A nanobody against an archaeal type III secretion system chaperone

The target is a type III secretion system chaperone from Archaea, or possibly one domain of it: MLTLSIVDHIASLLDSVDIKYTREDNVLMMRWKTDHFEDLKIKIVTNKDESWAYIVAPFTNFYEVEETKRMKLAYDMLKESWKANGVKFAIDDDDDIIVIAETNDTDLTGEEVRTLVGHVVHACDTLWEIYPA

The starting binder is a nanobody (VHH): QVQLVESGGGSVQPGESLRLSCQASGRSVTELIMAWYRQAPGKQRELVARIYPGGGTKYGDSAWGRFTISRDNTRNTVYLQMTSLNVEDTAVYYCNGRIKSEATPGGAEDYWGRGTQVTVSS

The two are predicted to dock like this:
């Protein structure tokens, strides 16, 4: 009796919609050209028990933002998270700024994966626009 | 693979200063999130200070205004300058180096030194 990992399943879904990726262990990596990024890197990873999948774009560390601009950036990230569909801006346990979508949907389709990736891609361009110069 | 060696601990009187050092090997301190943690007997380990690869710093509540983290890239060493020490600063101070893991969200590999004792008593 063989059980596919959620990463194996998601990889097959990406194949089904012709999204290119590379894989190392349980990490799927994608590269996207966007309005603001020539080479946006997006990861798909899981939690330890593989009950959740995450589509993540990591950015710079929050504490490397100029101190006087941190409050406005954090506020803008919260406001944009309210507007966004199926995606959020966050600061992770390492204080890195990230864009992240998540799903525990066992009936996920390839088109739904494409939609989630699209939300992350769009939010990354939003982050670029609000990020202080 | 990454090894961290703390030094500079010792016994001092309240109001005095100490500088702790953490020498790293195996990786450059500019590739790691470097930090000092401390643990007093019966307490949980707590963040004292952190320095990120780009040079940004973060301080824990216990360090506010009294401690400074810094880095010497040529010696591959991170420092904690402690001033105005008081009895409640008595603890084992640990150097930490952290590399983000690509395998899970928020995952990381932590490397710890063995710690150096700081004792503040009259």
């Amino acid at each position: 009796m063989l059980t596919l990992s959620i990463v194996d399943h998601i990889a097959s879904l990406l194949d089904s919609v012709d999204i290119k990726y590379t894989r190392e262990d349980n990490v799927l990596m994608m590269r996207w050209k966007t309005d603001h990024f020539e080479d946006l890197k997006i990861k798909i990873v899981t939690n330890k028990d593989e009950s959740w999948a995450y589509i993540v774009a990591p950015f710079t560390n929050f504490y490397e933002v100029e101190e006087t601009k941190r409050m406005k950036l954090a506020y803008d990230m919260l406001k944009e998270s309210w507007k966004a569909n199926g995606v959020k801006f966050a600061i992770d346990d390492d204080d890195d700024i990230i864009v992240i979508a998540e799903t525990n949907d066992t009936d996920l389709t390839g088109e739904e994966v494409r939609t989630l990736v699209g939300h992350v891609v769009h939010a990354c361009d939003t982050l670029w626009e609000i990020y202080p110069a | 693979q990454v090894q961290l060696v703390e030094s500079g601990g010792g016994s001092v009187q309240p109001g005095e200063s100490l500088r702790l050092s953490c020498q790293a090997s195996g990786r450059s301190v500019t590739e790691l999130i470097m930090a000092w943690y401390r643990q007093a007997p019966g307490k949980q380990r707590e963040l004292v200070a952190r320095i990120y690869p780009g040079g940004g710093t973060k301080y824990g509540d216990s360090a506010w205004g009294r401690f400074t983290i810094s880095r010497d890239n040529t010696r591959n060493t991170v420092y904690l300058q402690m001033t105005s020490l008081n009895v409640e600063d008595t603890a084992v101070y640990y150097c930490n180096g952290r590399i983000k893991s690509e395998a899970t969200p928020g995952g990381a590999e932590d490397y710890w030194g063995r710690g150096t004792q700081v004792t503040v008593s009259s």

The site centres on an acidic run of target residues, D92 to D96, which spans a loop and the adjoining strand ends. Also within reach are the target's helical Y63 and E64, a largely hydrophobic strand surface that includes V45 and Y54, and a loop carrying N47 and K48. Numbering is sequential along each chain and follows no antibody scheme.

The starting nanobody meets the acidic run with four salt-bridging residues: R50 and K58 in CDR2, and R98 and K100 in CDR3. Its Y52 lies against target Y63, its E102 pairs with target K43, and its P105 rests on the strand surface. Every structure and every effect on binding described here comes from calculation, not from experiment. Each round mutates the parent sequence, meaning the best design so far.

1. Y52F gives a poorer predicted binder. In the parent, this CDR2 tyrosine lies against target N61, Y63 and D95 and hydrogen-bonds to D95. Phenylalanine lacks only the hydroxyl, yet the variant cannot be placed reliably on the target. The hydroxyl may help to anchor a ring of this size at a partly polar site, and Y52 is kept.

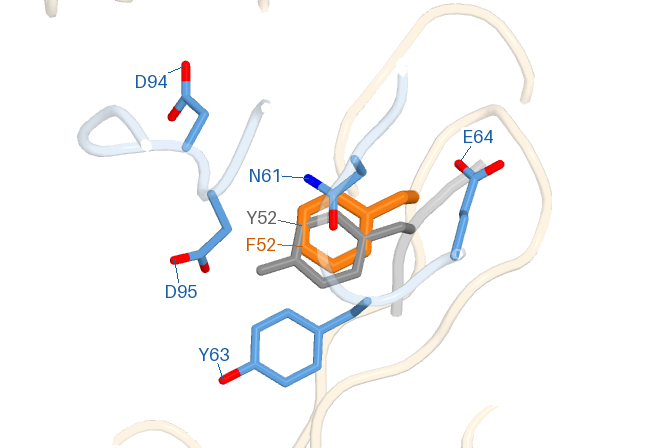
Y52F beside target N61, Y63 and D95, with the old side chain in gray, the new one in orange and target residues in blue. In every panel, a dashed line is a polar contact in that particular model; the description keeps to bonds found in a majority of the models.

2. T57S/K100G is disfavored by the calculation. T57 in CDR2 only grazes target Y63, whereas K100 in CDR3 forms salt bridges with target D92 and D96 and leans on D94. The variant has no dependable pose and is dropped. Removing a positive charge from among the aspartates is the likelier cause, although neither mutation is tested alone.

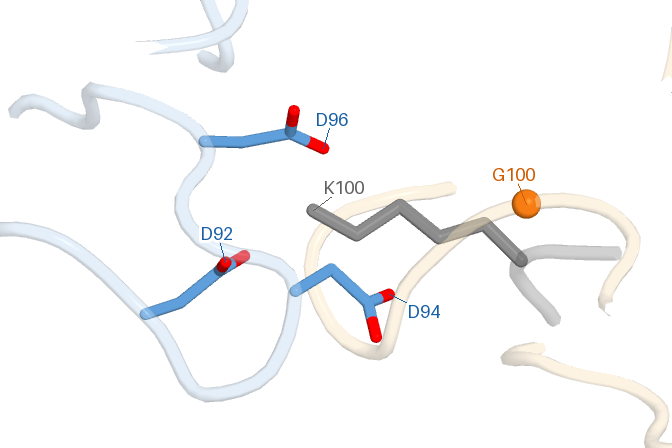
K100G laid onto the parent's pose, with target D92, D94 and D96.

3. Y52W leaves predicted binding about unchanged. The indole keeps contact with target N61 and Y63 and reaches E64, but gives up the packing and hydrogen bond with D95. Binder R50 also loses its salt bridge to D95, and binder I33 and R98 stop packing against D94. A larger aromatic surface may offset these losses, but with no net gain the parent stands.

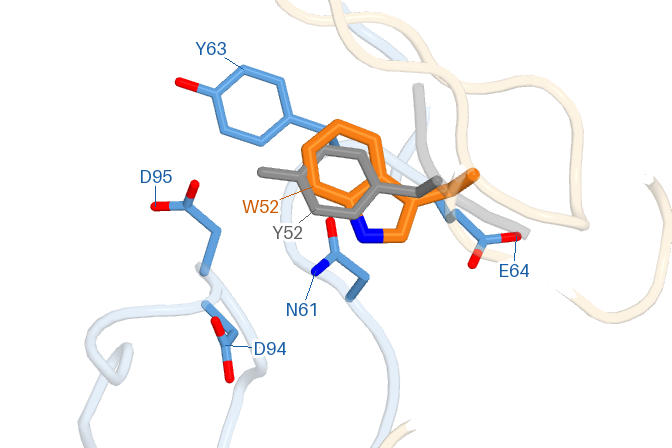
Y52W with target N61, Y63, E64, D94 and D95.

4. G56Y produces a better predicted binder and is carried forward. The CDR2 glycine scarcely reaches target Y63 and E64, while tyrosine packs against both. The pose shifts, and binder K58, R98 and S101 gain hydrogen bonds to target Y63, D93 and D94, respectively. Binder G54 loses its backbone hydrogen bond to E64, K58 its salt bridge to D95, and R98 its packing against D94. Covering the helix plausibly helps, though that effect cannot be separated from the rearrangement.

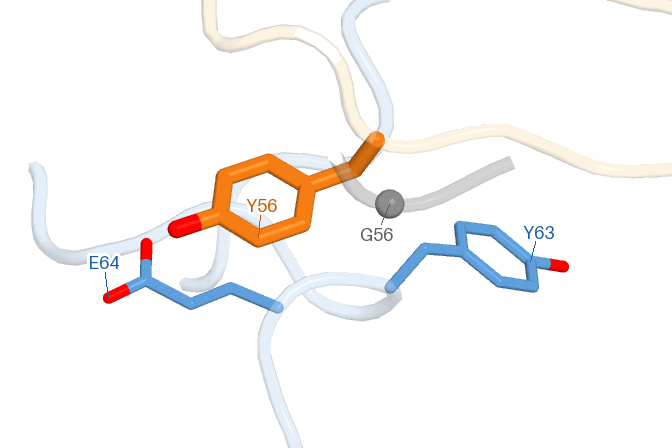
G56Y with target Y63 and E64.

5. The calculation strongly disfavors A103W. This CDR3 alanine sits at the edge of contact with target K43, V45, V56, P58, D92, D94 and I98. With tryptophan, no convincing complex emerges. The alanine's surroundings are probably too enclosed for an indole, and the small residue stays.

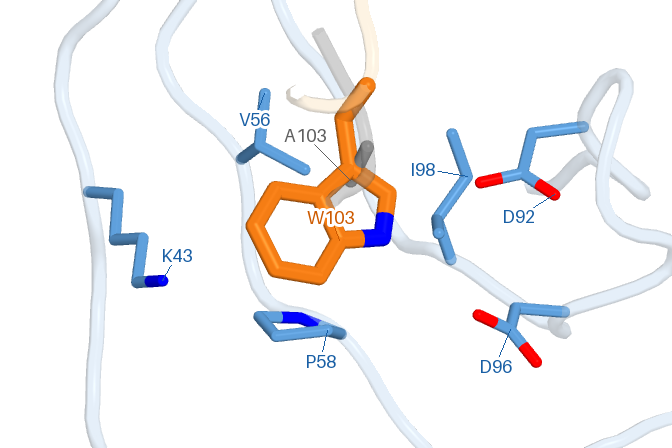
A103W among target K43, V56, P58, D92, D96 and I98.

6. R98L/K100R is a much poorer predicted binder and is set aside. In the parent's CDR3, R98 hydrogen-bonds to the backbone of target D93, while K100 lies against D94 and pairs with D96. The variant's placement is too uncertain to read contacts from. Leucine offers neither charge nor a side-chain hydrogen bond, and arginine is bulkier than the lysine it replaces, so either change could be responsible.

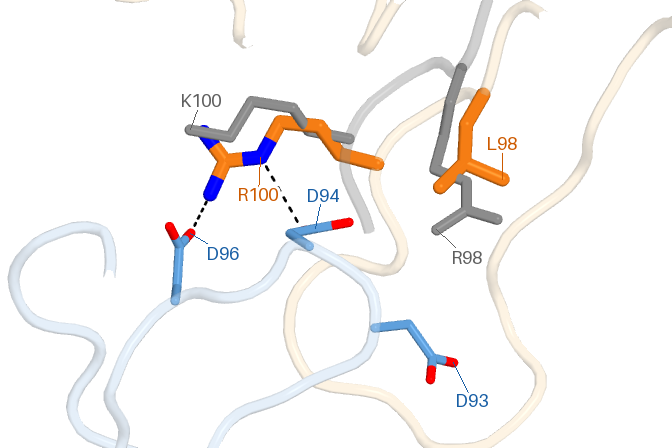
R98L/K100R with target D93, D94 and D96.

7. P105Y is favored by the calculation and enters the parent sequence. The CDR3 proline rests on target Y54, whereas tyrosine covers V45, Y54, V56 and I100 and makes a backbone-to-backbone hydrogen bond with T46. The gain probably reflects a broad ring burying hydrophobic surface, together with a main chain freed from proline's constraints. Elsewhere, the hydrogen bonds gained in round 4 give way to restored salt bridges from binder K58, R98 and K100 to target D95, D94 and D92.

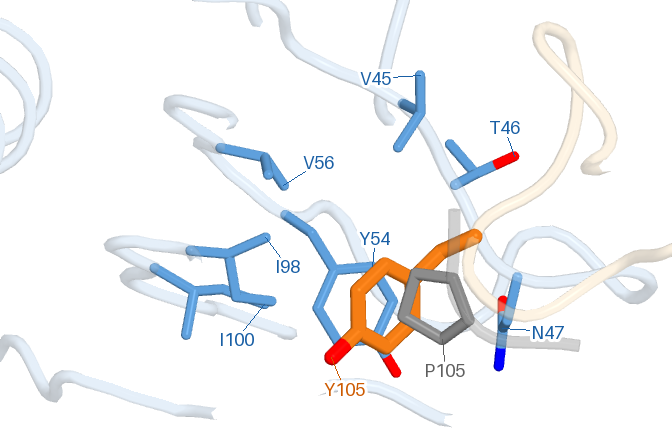
P105Y with target V45, T46, Y54, V56 and I100.

8. T104Y/E109V is a better predicted binder, and both CDR3 mutations are retained. Tyrosine lies against target N47 and K48, as threonine does, and position 109 has no lasting target contact in either form. Binder R50 gains a hydrogen bond to the backbone of target D93. The ring may cover the loop more fully, but the contacts do not show which mutation matters.

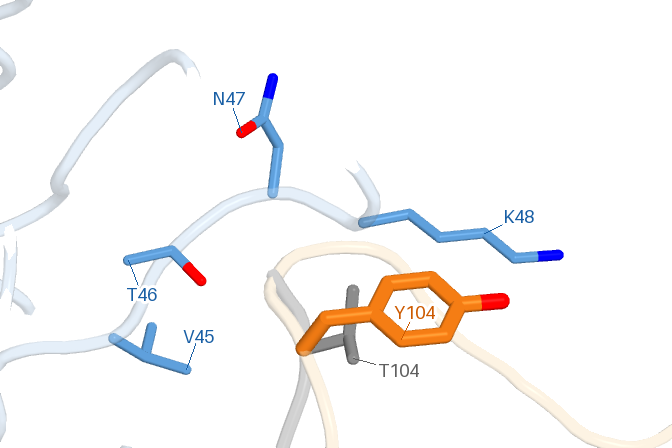
T104Y with target V45, T46, N47 and K48.

9. Y56G/Y105P, a double reversion, is strongly disfavored by the calculation and is discarded. Glycine again only brushes target Y63 and E64, although binder G54 recovers its hydrogen bond to E64. Proline touches target V45, T46 and Y54 but loses V56, I100 and the backbone bond to T46. Binder R50 also loses its bond to D93. Both changes remove aromatic packing, and this round alone cannot divide the cost between them.

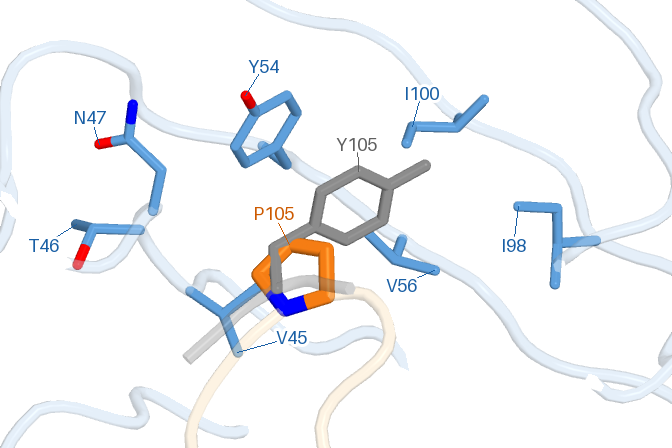
Y105P with target V45, T46, Y54, V56 and I100.

10. R50S/Y104H makes a far poorer predicted binder, so the parent is unchanged. R50 in CDR2 holds both the carboxylate of target D95 and the backbone of D93, while Y104 in CDR3 covers target N47 and K48. No reliable pose is found for the variant. Short, neutral serine is unlikely to replace arginine's interactions, but the smaller, more polar ring at 104 may also contribute.

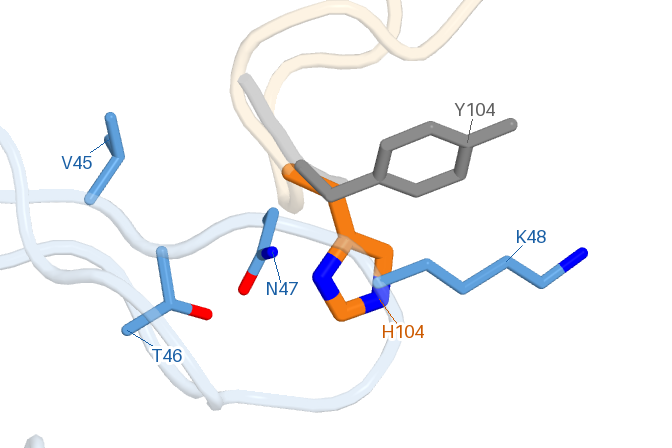
Y104H with target V45, T46, N47 and K48.

11. The calculation favors Y56G/S101N, which becomes the parent sequence. Glycine gives up the packing against target Y63 and E64, and binder G54 regains its backbone hydrogen bond to E64. Neither serine nor asparagine at 101 in CDR3 contacts the target steadily. Binder K58, K100 and Y104 lose packing against target D95, D94 and N47, so the contacts do not readily explain the gain. Y56 is evidently dispensable in this setting, which suggests that Y105P causes most of the loss in round 9.

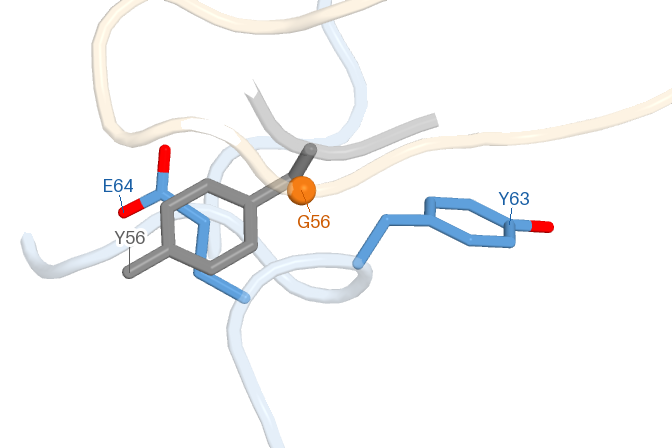
Y56G with target Y63 and E64.

12. R98Y yields a much poorer predicted binder. Arginine lies against target D94 and forms a salt bridge with it; tyrosine keeps the packing but offers only a neutral hydrogen bond. Binder K100 regains packing against D94, while binder R50 loses its bond to D93. This single mutation suggests that positive charge matters beside the acidic loop, and R98 remains.

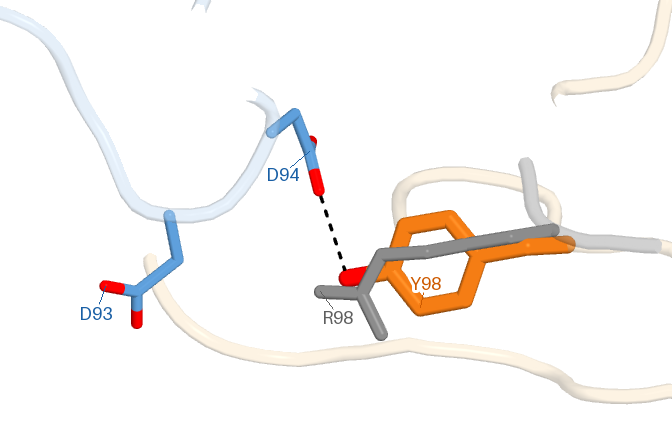
R98Y with target D93 and D94.

13. Y52K is heavily disfavored by the calculation and is not adopted. It removes the ring that lies against target N61, Y63 and D95, and the variant finds no well-defined binding mode. Lysine could in principle pair with D95, but a flexible charged chain apparently cannot replace a broad aromatic face here.

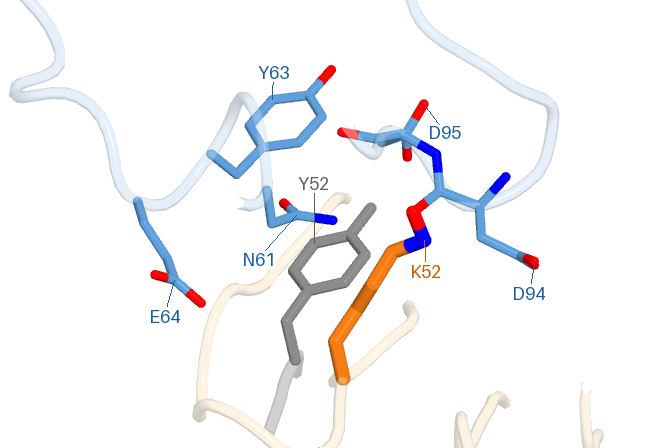
Y52K with target N61, Y63, E64, D94 and D95.

14. Y52W/R98K is a far poorer predicted binder, and the parent stays. Tryptophan keeps target N61 and Y63 but loses D95, and lysine keeps the salt bridge to target D94 without arginine's packing. Binder I33 loses D94 and R50 loses D93 and D95, although Y105 gains contact with target D92. Since Y52W alone is neutral in round 3, suspicion falls on R98K or the combination, with the caveat that the parent has changed since then.

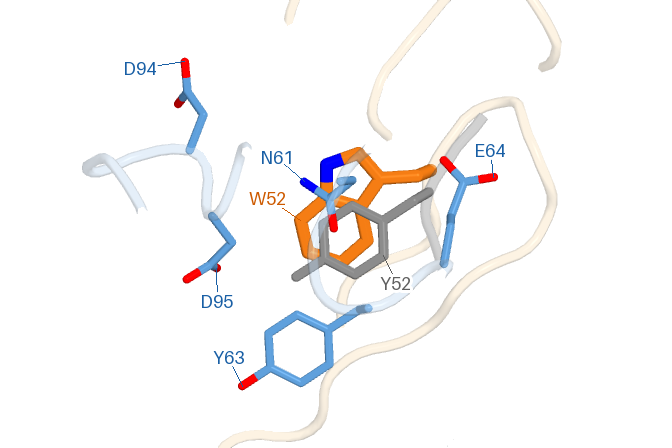
Y52W with target N61, Y63, E64, D94 and D95.

15. G54I/K58R, both in CDR2, is disfavored by the calculation and is not kept. Isoleucine packs against target E64 in place of glycine's backbone hydrogen bond. Arginine reproduces lysine's contact with target Y63 and its salt bridge to D95. The visible change is therefore at position 54, where a branched residue may restrict the loop, but the two effects are not separated.

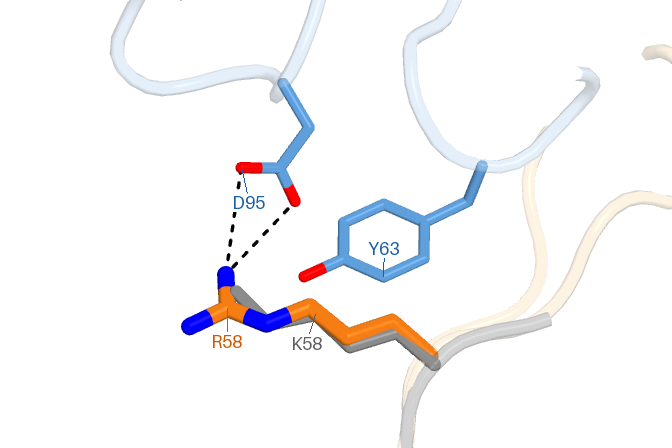
K58R with target Y63 and D95.

The best design is that of round 11, a far better predicted binder than the starting nanobody, with a confidently modelled interface. It carries S101N/T104Y/Y at 105 in place of proline/E109V, that is, S101N/T104Y/P105Y/E109V: QVQLVESGGGSVQPGESLRLSCQASGRSVTELIMAWYRQAPGKQRELVARIYPGGGTKYGDSAWGRFTISRDNTRNTVYLQMTSLNVEDTAVYYCNGRIKNEAYYGGAVDYWGRGTQVTVSS

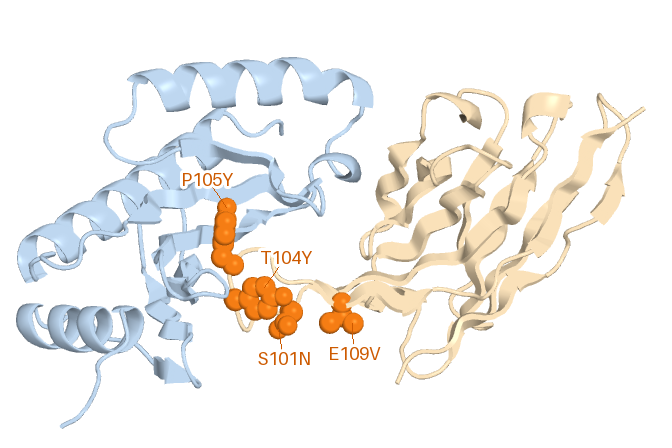
The final complex, with the target in pale blue, the binder in pale orange and side chains that differ from the start as orange spheres.

The predictions favor a binder that surrounds the target's acidic run with positive charge: R50 and K58 at D95, R98 at D94, and K100 among D92, D94 and D96. Binder I33 adds packing against D94, and binder E102 pairs with target K43. Aromatic residues complete the interface. Y52 joins target N61, Y63 and D95, and Y105, the only retained mutation tested alone, covers the hydrophobic strand surface while its backbone bonds to target T46. Binder Y104 rests on target K48, though its separate contribution, like those of N101 and V109, is unknown.

The calculations also favor keeping alanine at binder position 103 and, less certainly, glycine at 54, while the value of tyrosine at 56 appears to depend on context. They argue against neutralizing the basic residues, crowding position 103, returning proline to 105, or placing phenylalanine or lysine at 52. Even exchanges between lysine and arginine deserve caution, since each appears only in a disfavored pair of mutations.